User: The target is D,D-heptose 1,7-bisphosphate phosphatase.

Target sequence: MAKKIVFLDRDGTIIEDKIYLNDPEQIHYLDDVFEALQLLHKNGYEFVIVTNQSGIPRGLVQEENLHKIHQIIADDYKKHDVPILGFYYAPHLPDSDHPLRKPDTGMLKAAEADHGPFDYESSWMIGDRMTDVECGHRMGCKSIFLTITEDPKESKFAAAEYETDNLLDAAKFILNS

Starting binder: QDEEERRFYELLEEFDEEFDRLFDLGLEEIRERFGPRNPALYYRALYELAQIFFELRRELRREMREEFRAFLARRRQ

Computed backbone of the complex, before any changes:
């Protein structure tokens, strides 16, 4: 059976954006994120984290620490009965045009290769950047833009289907769609 | 899409590209000054530069957006 996925950006979506988070002790969860994902999981959604990590080629984020951070997040969500299927990252500069880096869809395709098949028409991309919104749209998902980290979007990309300032409201919107 | 809004979003994209270029030049300068001679300070300098630059980027983008909104409001009068 094809899975219904909520693809999630990491920084500014499930944790605070710490501008090149490299220290596992600096993980801070945003409000209501565990409740939001619990609600979606109870309603048949599974989760994949997809994150652009330009800090790696810039020397600001060590890959070993990234893996530790992702393991801590996975363990914390597991304690809340929310299994994360996988974490995917694109270790590339913004101007690289690399197929893994959002808005390109390589990380979503990699997740499907590992955990698929996915039902993209019933799936969503949630993030705080318009590159997240566009990434979801390119794969045939609907997208939600979170206004937590920065003021309103500006972009050549098409608008998200919904905009909100918290993940729980996003979850409720998904379930009433 | 409104032509003025589209041109503003193009301006923001150009700003982001130039900001990233300047940031990467700053990283290169730190690498040249501290990388081989002062490894203990190297990561700290990169980290502090990143904090300053991205805080400034956020503030400048906010100000640009506010000025554009004010411009549109004046043109509708």
């Amino acid at each position: 059976m094809a899975k219904k996925i909520v693809f999630l950006d990491r920084d500014g979506t499930i944790i605070e954006d710490k501008i090149y988070l490299n220290d596992p002790e600096q993980i801070h969860y945003l409000d209501d994120v565990f409740e939001a994902l619990q609600l979606l999981h109870k309603n048949g959604y599974e989760f994949v984290i997809v994150t652009n990590q330009s800090g790696i080629p810039r020397g600001l984020v060590q890959e070993e620490n990234l893996h530790k951070i992702h393991q801590i997040i996975a363990d914390d969500y597991k304690k809340h009965d929310v299994p994360i299927l996988g974490f995917y990252y694109a270790p590339h500069l913004p101007d690289s045009d690399h197929p893994l880096r959002k808005p390109d869809t390589g990380m979503l395709k990699a997740a499907e290769a590992d955990h698929g098949p996915f039902d993209y028409e019933s799936s969503w991309m949630i993030g705080d950047r318009m590159t997240d919104v566009e990434c979801g749209h390119r794969m045939g998902c609907k997208s939600i833009f979170l206004t937590i980290t920065e003021d309103p979007k500006e972009s050549k990309f098409a608008a998200a289907e919904y905009e909100t300032d918290n993940l729980l409201d996003a979850a409720k919107f998904i379930l009433n769609s | 899409q409104d032509e003025e809004e589209r041109r503003f979003y193009e301006l923001l994209e150009e700003f982001d590209e130039e900001f990233d270029r300047l940031f990467d030049l700053g990283l290169e300068e730190i690498r040249e000054r501290f990388g081989p001679r002062n490894p203990a300070l190297y990561y700290r300098a990169l980290y502090e530069l990143a904090q300053i630059f991205f805080e400034l980027r956020r503030e400048l983008r906010r100000e640009m957006r506010e000025e554009f909104r004010a411009f549109l409001a004046r043109r509708r009068q």

Model: Every structure and every effect on binding described here is computed rather than measured.

User: Does D20S with R62M make this binder stickier?

Model: No, it is predicted to be far less sticky. Binder D20, in the first helix, forms a salt bridge with target R58, while binder R62 has no steady contact. The mutant has no reliable placement on the target. Losing the charge pair is the likelier cause, though the mutations are not separated.

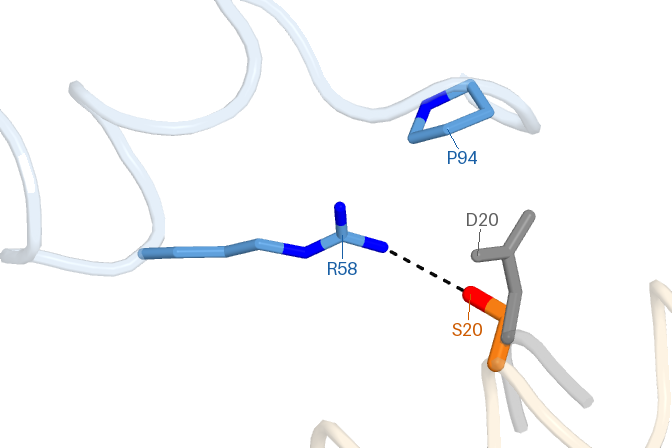
D20S near target R58 and P94, with the old side chain gray, the new one orange and target residues blue. Each close-up shows one of several predicted models, with close polar atoms joined by dashes; only those that persist from model to model count as bonds in the text.

User: Would Y9N, E13I, L46M and Q51M together be expected to raise or lower binding?

Model: Lower it, most likely. In the first helix, N9 keeps contact with target E154 and adds a hydrogen bond to the target's K153 backbone, but I13 loses the salt bridge to target K156. In the second, M46 shifts from target L60 to G59, and M51 still meets target I19 without hydrogen bonding to its backbone. The lost polar contacts may outweigh the new one.

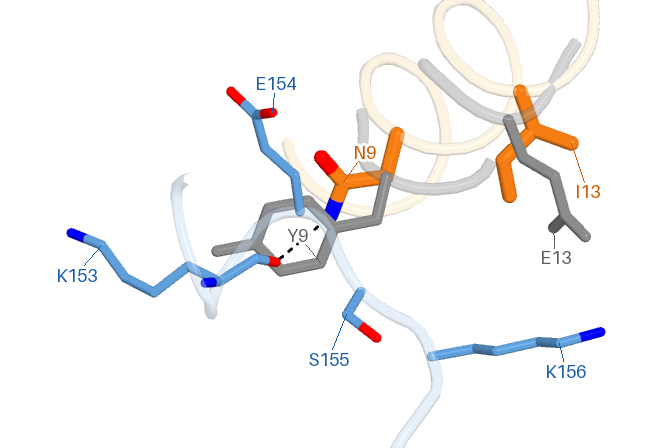
Y9N and E13I beside target K153, E154, S155 and K156.

User: Would ordering F23K with R58F give me a better binder?

Model: No, a much worse one is predicted, with no dependable binding arrangement. The binder's own R58 makes no steady contact, but its F23 lies against target Y20 and R58. Replacing that ring with lysine plausibly costs packing and puts a positive charge beside the target's arginine.

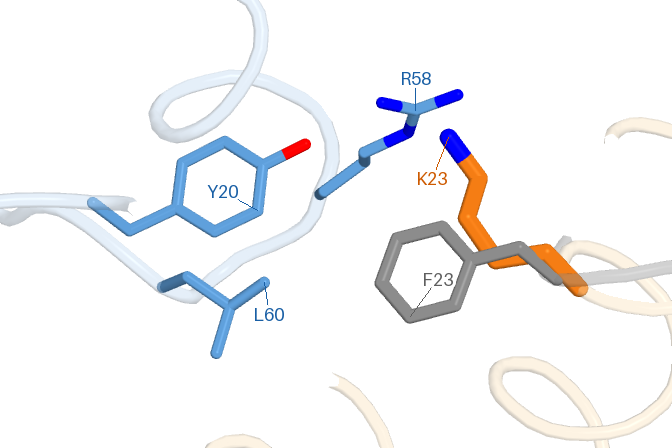
F23K overlaid on the earlier design's pose, with target Y20, R58 and L60.

User: Where does F54A stand against the best design so far?

Model: Ahead in predicted binding, so it is carried forward. F54, in the binder's second helix, contacts target I19 and Y20, and alanine keeps only I19. The contacts alone don't explain the gain, though the ring may crowd this spot.

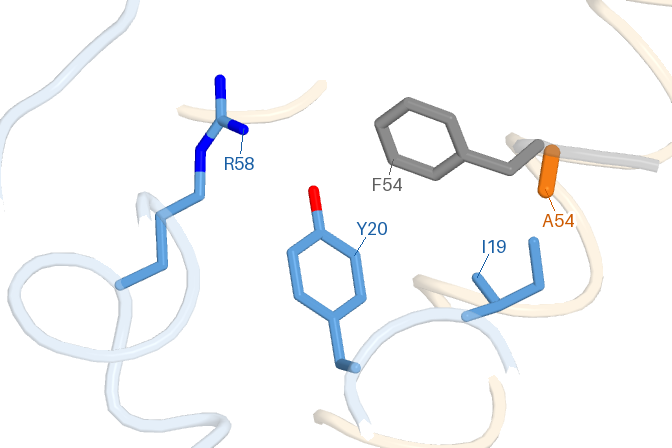
F54A with target I19, Y20 and R58.

User: Does Q51S make the binder stickier?

Model: No, far less sticky in the prediction, which cannot place it with confidence. Binder Q51 rests against target I19 and hydrogen bonds to its backbone. Serine is polar too, but probably too short to do either.

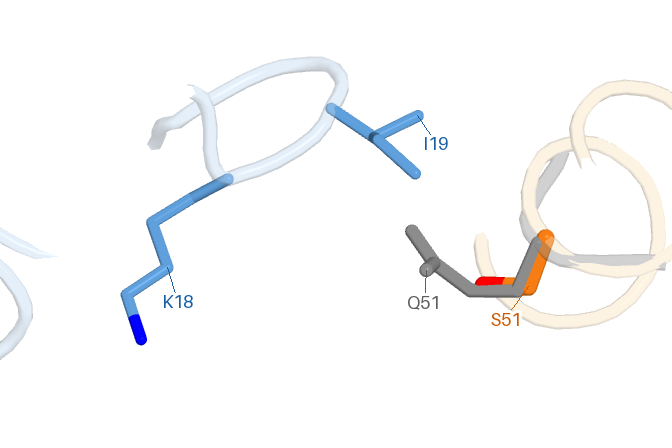
Q51S next to target K18 and I19.

User: Would D20Q with D24Y be expected to raise or lower binding?

Model: Lower it sharply, most likely. These aspartates sit one turn apart on the binder's first helix, and both form salt bridges with target R58. Neither replacement is charged, which may be why no convincing complex emerges.

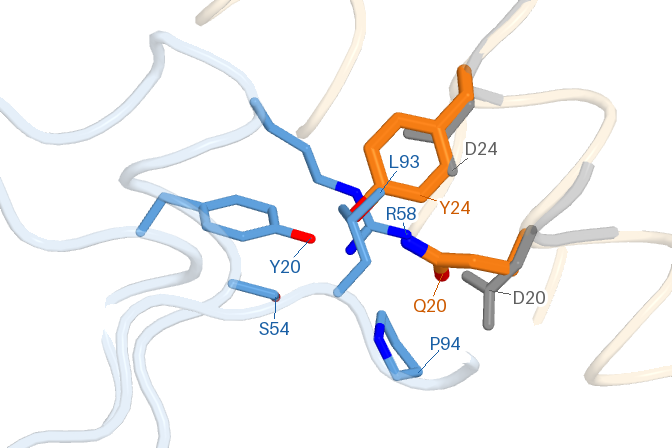
D24Y and D20Q superimposed on the earlier design's pose, with target Y20, S54, R58, L93 and P94.

User: Would D24E alone give me a better binder?

Model: No, a far worse one is expected, and its position on the target is uncertain. Glutamate keeps the charge but adds a carbon, which suggests that the salt bridge to target R58 depends on aspartate's exact reach.

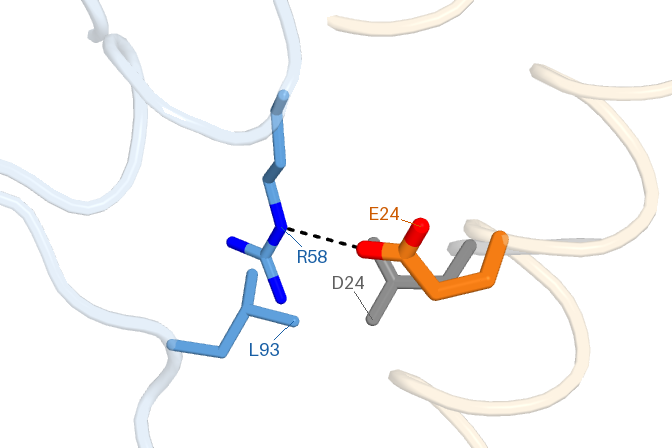
D24E beside target R58 and L93.

User: Where does L27A with R61F stand?

Model: Far behind in predicted binding, with no trustworthy placement. Binder L27 leans on target R58, and binder R61 forms a salt bridge with target E154. Alanine offers less surface and phenylalanine no charge, so either could be responsible.

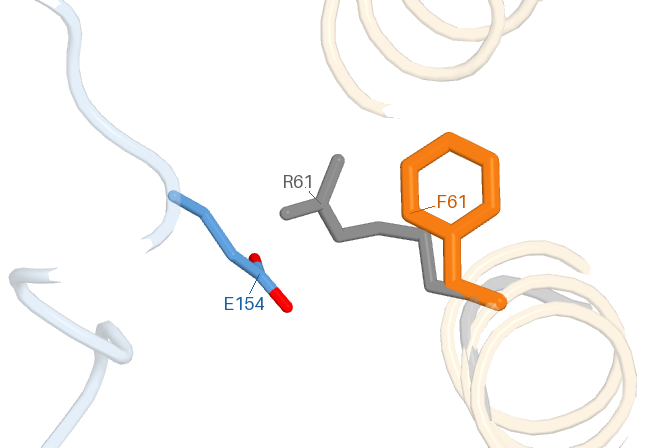
R61F laid over the earlier design's pose, near target E154.

User: Does D24Y with R69Y make it stickier?

Model: No, it is modelled as much less sticky, without a settled binding mode. Binder R69 only grazes target D151, so the stronger suspect is again removing the aspartate that pairs with target R58.

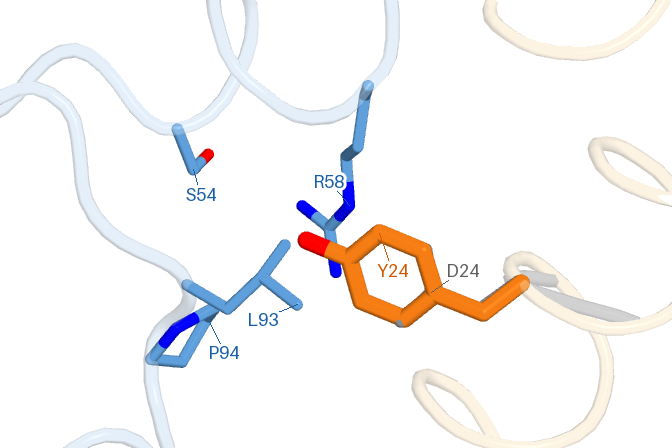
D24Y overlaid on the earlier design's pose, with target S54, R58, L93 and P94.

User: Is L46Y predicted to raise or lower binding?

Model: Lower it greatly, most likely, and no reliable complex is predicted. In the best design so far, binder L46 sits against target G59. Glycine has no side chain, so the helix is close to the target's backbone and may lack room for a tyrosine ring.

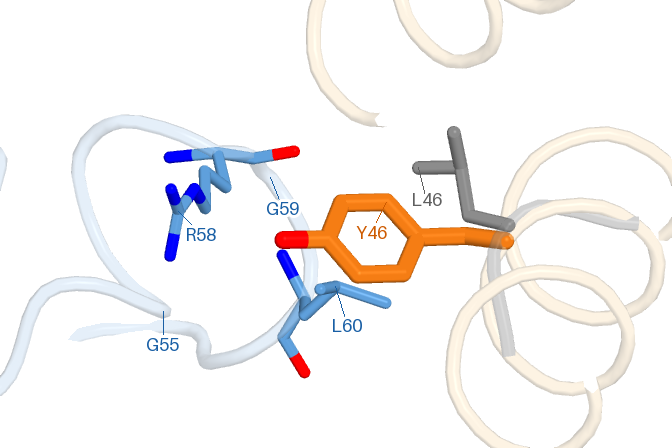
L46Y set on the earlier design's pose, with target G55, R58, G59 and L60.

User: Would ordering Y43L give me a better binder?

Model: No, a worse one by prediction. Binder Y43, in the second helix, contacts target N22 and L60 and hydrogen bonds to N22. Shorter and lacking a hydroxyl, leucine only brushes target G59, so it apparently cannot cover this patch.

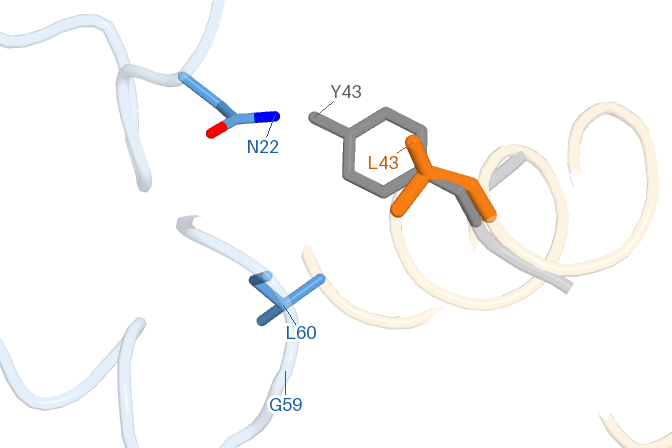
Y43L with target N22, G59 and L60.

User: Where does a mutant with D2S, E10D, Y47M and E55F stand?

Model: Ahead in computed binding, and all four mutations are kept. Binder Y47 hardly reaches target L60, whereas M47 nestles against both Y20 and L60 of the target. The other three positions make no steady contact before or after. Binder Y43 also gains a hydrogen bond to the target's L60 backbone, while binder Q51 loses its bond to the I19 backbone. Flexible, nonpolar methionine may fit this hydrophobic patch better, but its effect is not isolated.

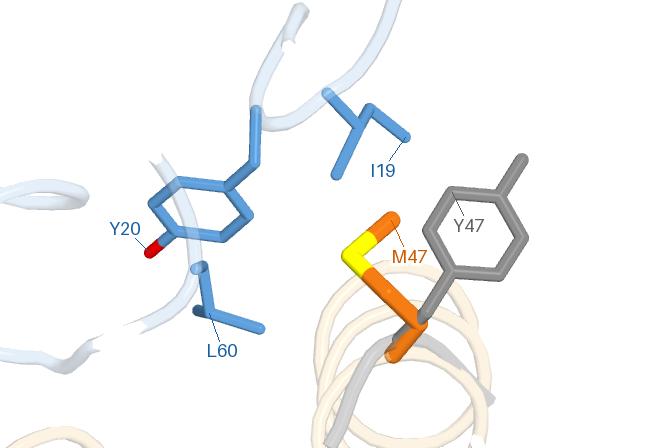
Y47M among target I19, Y20 and L60.

User: Does Y9L make the binder stickier?

Model: No, it is predicted to be about equally sticky, so Y9 stays. The tyrosine lies along target K153 and E154, and leucine along E154 and K156. This spot seems to need neither the ring nor the hydroxyl.

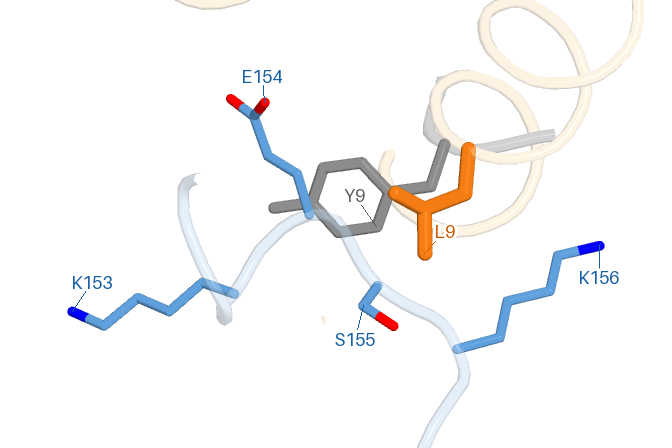
Y9L beside target K153, E154, S155 and K156.

User: Would D24N, L27R, R31E and Y43H together be expected to raise or lower binding?

Model: Lower it steeply, most likely, leaving no credible placement. Three of these binder residues engage target R58: D24 by a salt bridge, L27 by packing and R31 by a hydrogen bond to its backbone. Binder Y43 hydrogen bonds to target N22 and the L60 backbone. Trading a negative charge for a positive one near the target's arginine looks unfavorable, but no single mutation can be blamed.

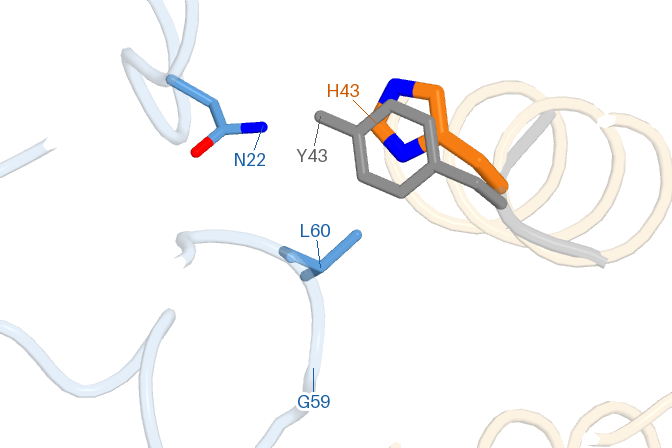
Y43H superimposed on the earlier design's pose, with target N22, G59 and L60.

User: Would F23L with L46A give me a better binder?

Model: No, a worse one is expected. Binder L23 keeps contact with target R58 but loses Y20, and binder R31 loses its hydrogen bond to the R58 backbone. Position 46 goes from skimming target R58, G59 and L60 to skimming only L60. The missing ring contact seems the larger loss.

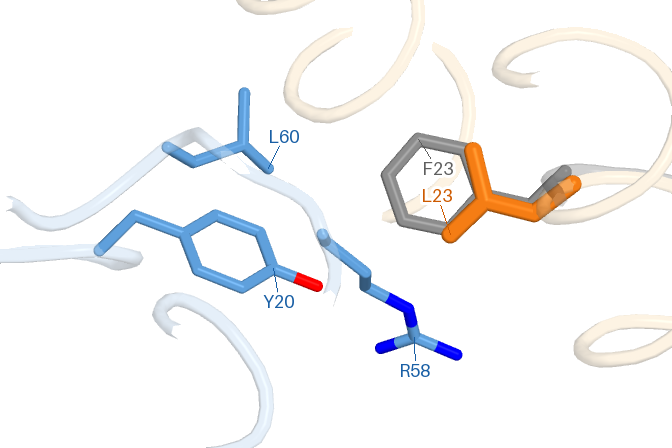
F23L with target Y20, R58 and L60.

User: Where does L46A with R61K stand?

Model: Ahead in predicted binding, so both are kept. Binder A46 just brushes target L60, and K61 gives up the arginine's salt bridge to target E154. Binder Y42 gains a hydrogen bond to the target's R58 backbone, while Y43 loses its hydrogen bonds and A50 its contact with target L60. These contacts don't readily explain the gain, though a smaller residue at 46 may let the helix resettle. Since L46A appears here too, F23L is the likelier cause of the previous mutant's decline.

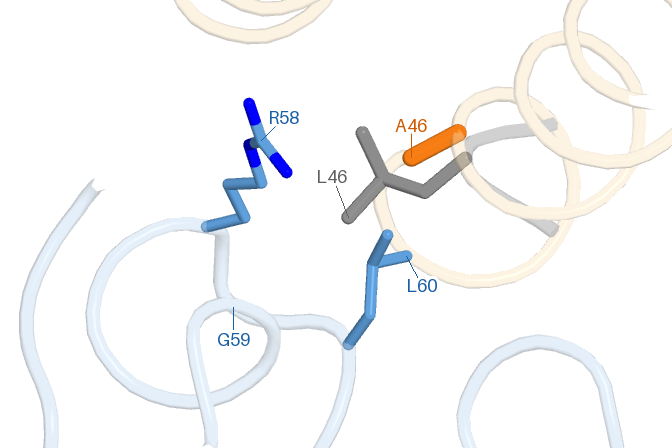
L46A near target R58, G59 and L60.

User: Which design is best overall, and what does this target want?

Model: This last mutant, predicted to bind far better than the start, carries D2S, E10D, L46A, Y47M, F54A, E55F and R61K.

Final sequence: QSEEERRFYDLLEEFDEEFDRLFDLGLEEIRERFGPRNPALYYRAAMELAQIFAFLRRELKREMREEFRAFLARRRQ

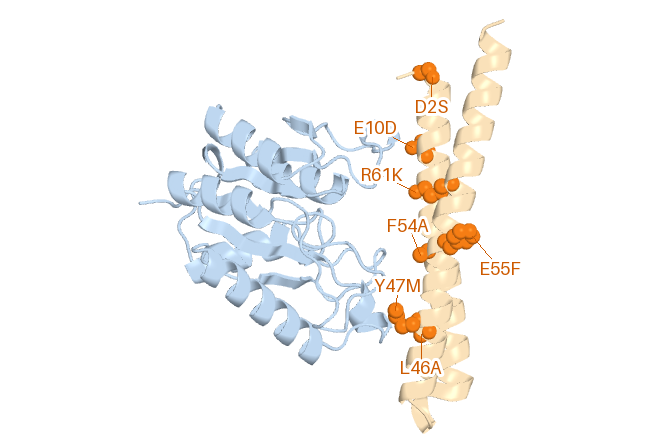
The final complex, with the target pale blue, the binder pale orange and side chains that differ from the start as orange spheres.

The predictions favor surrounding target R58 with binder D20 and D24 for salt bridges, F23 and L27 for packing, and Y42 for a backbone hydrogen bond. The evidence is clearest at 24, where even glutamate fares badly.

Along target I19, Y20, G59 and L60, they favor fit over bulk: tyrosine at binder position 43, methionine at 47, glutamine at 51 and alanines at 46, 50 and 54, although M47 and A46 arrive only alongside other mutations. At target K153 to K156, binder Y9 and L12 provide packing, with leucine equally acceptable at 9, while E13 and R65 supply complementary charges.

The predictions argue against disturbing the aspartates, replacing the rings at 23 or 43, shortening Q51 to serine, or putting large aromatic side chains at 46 or 54.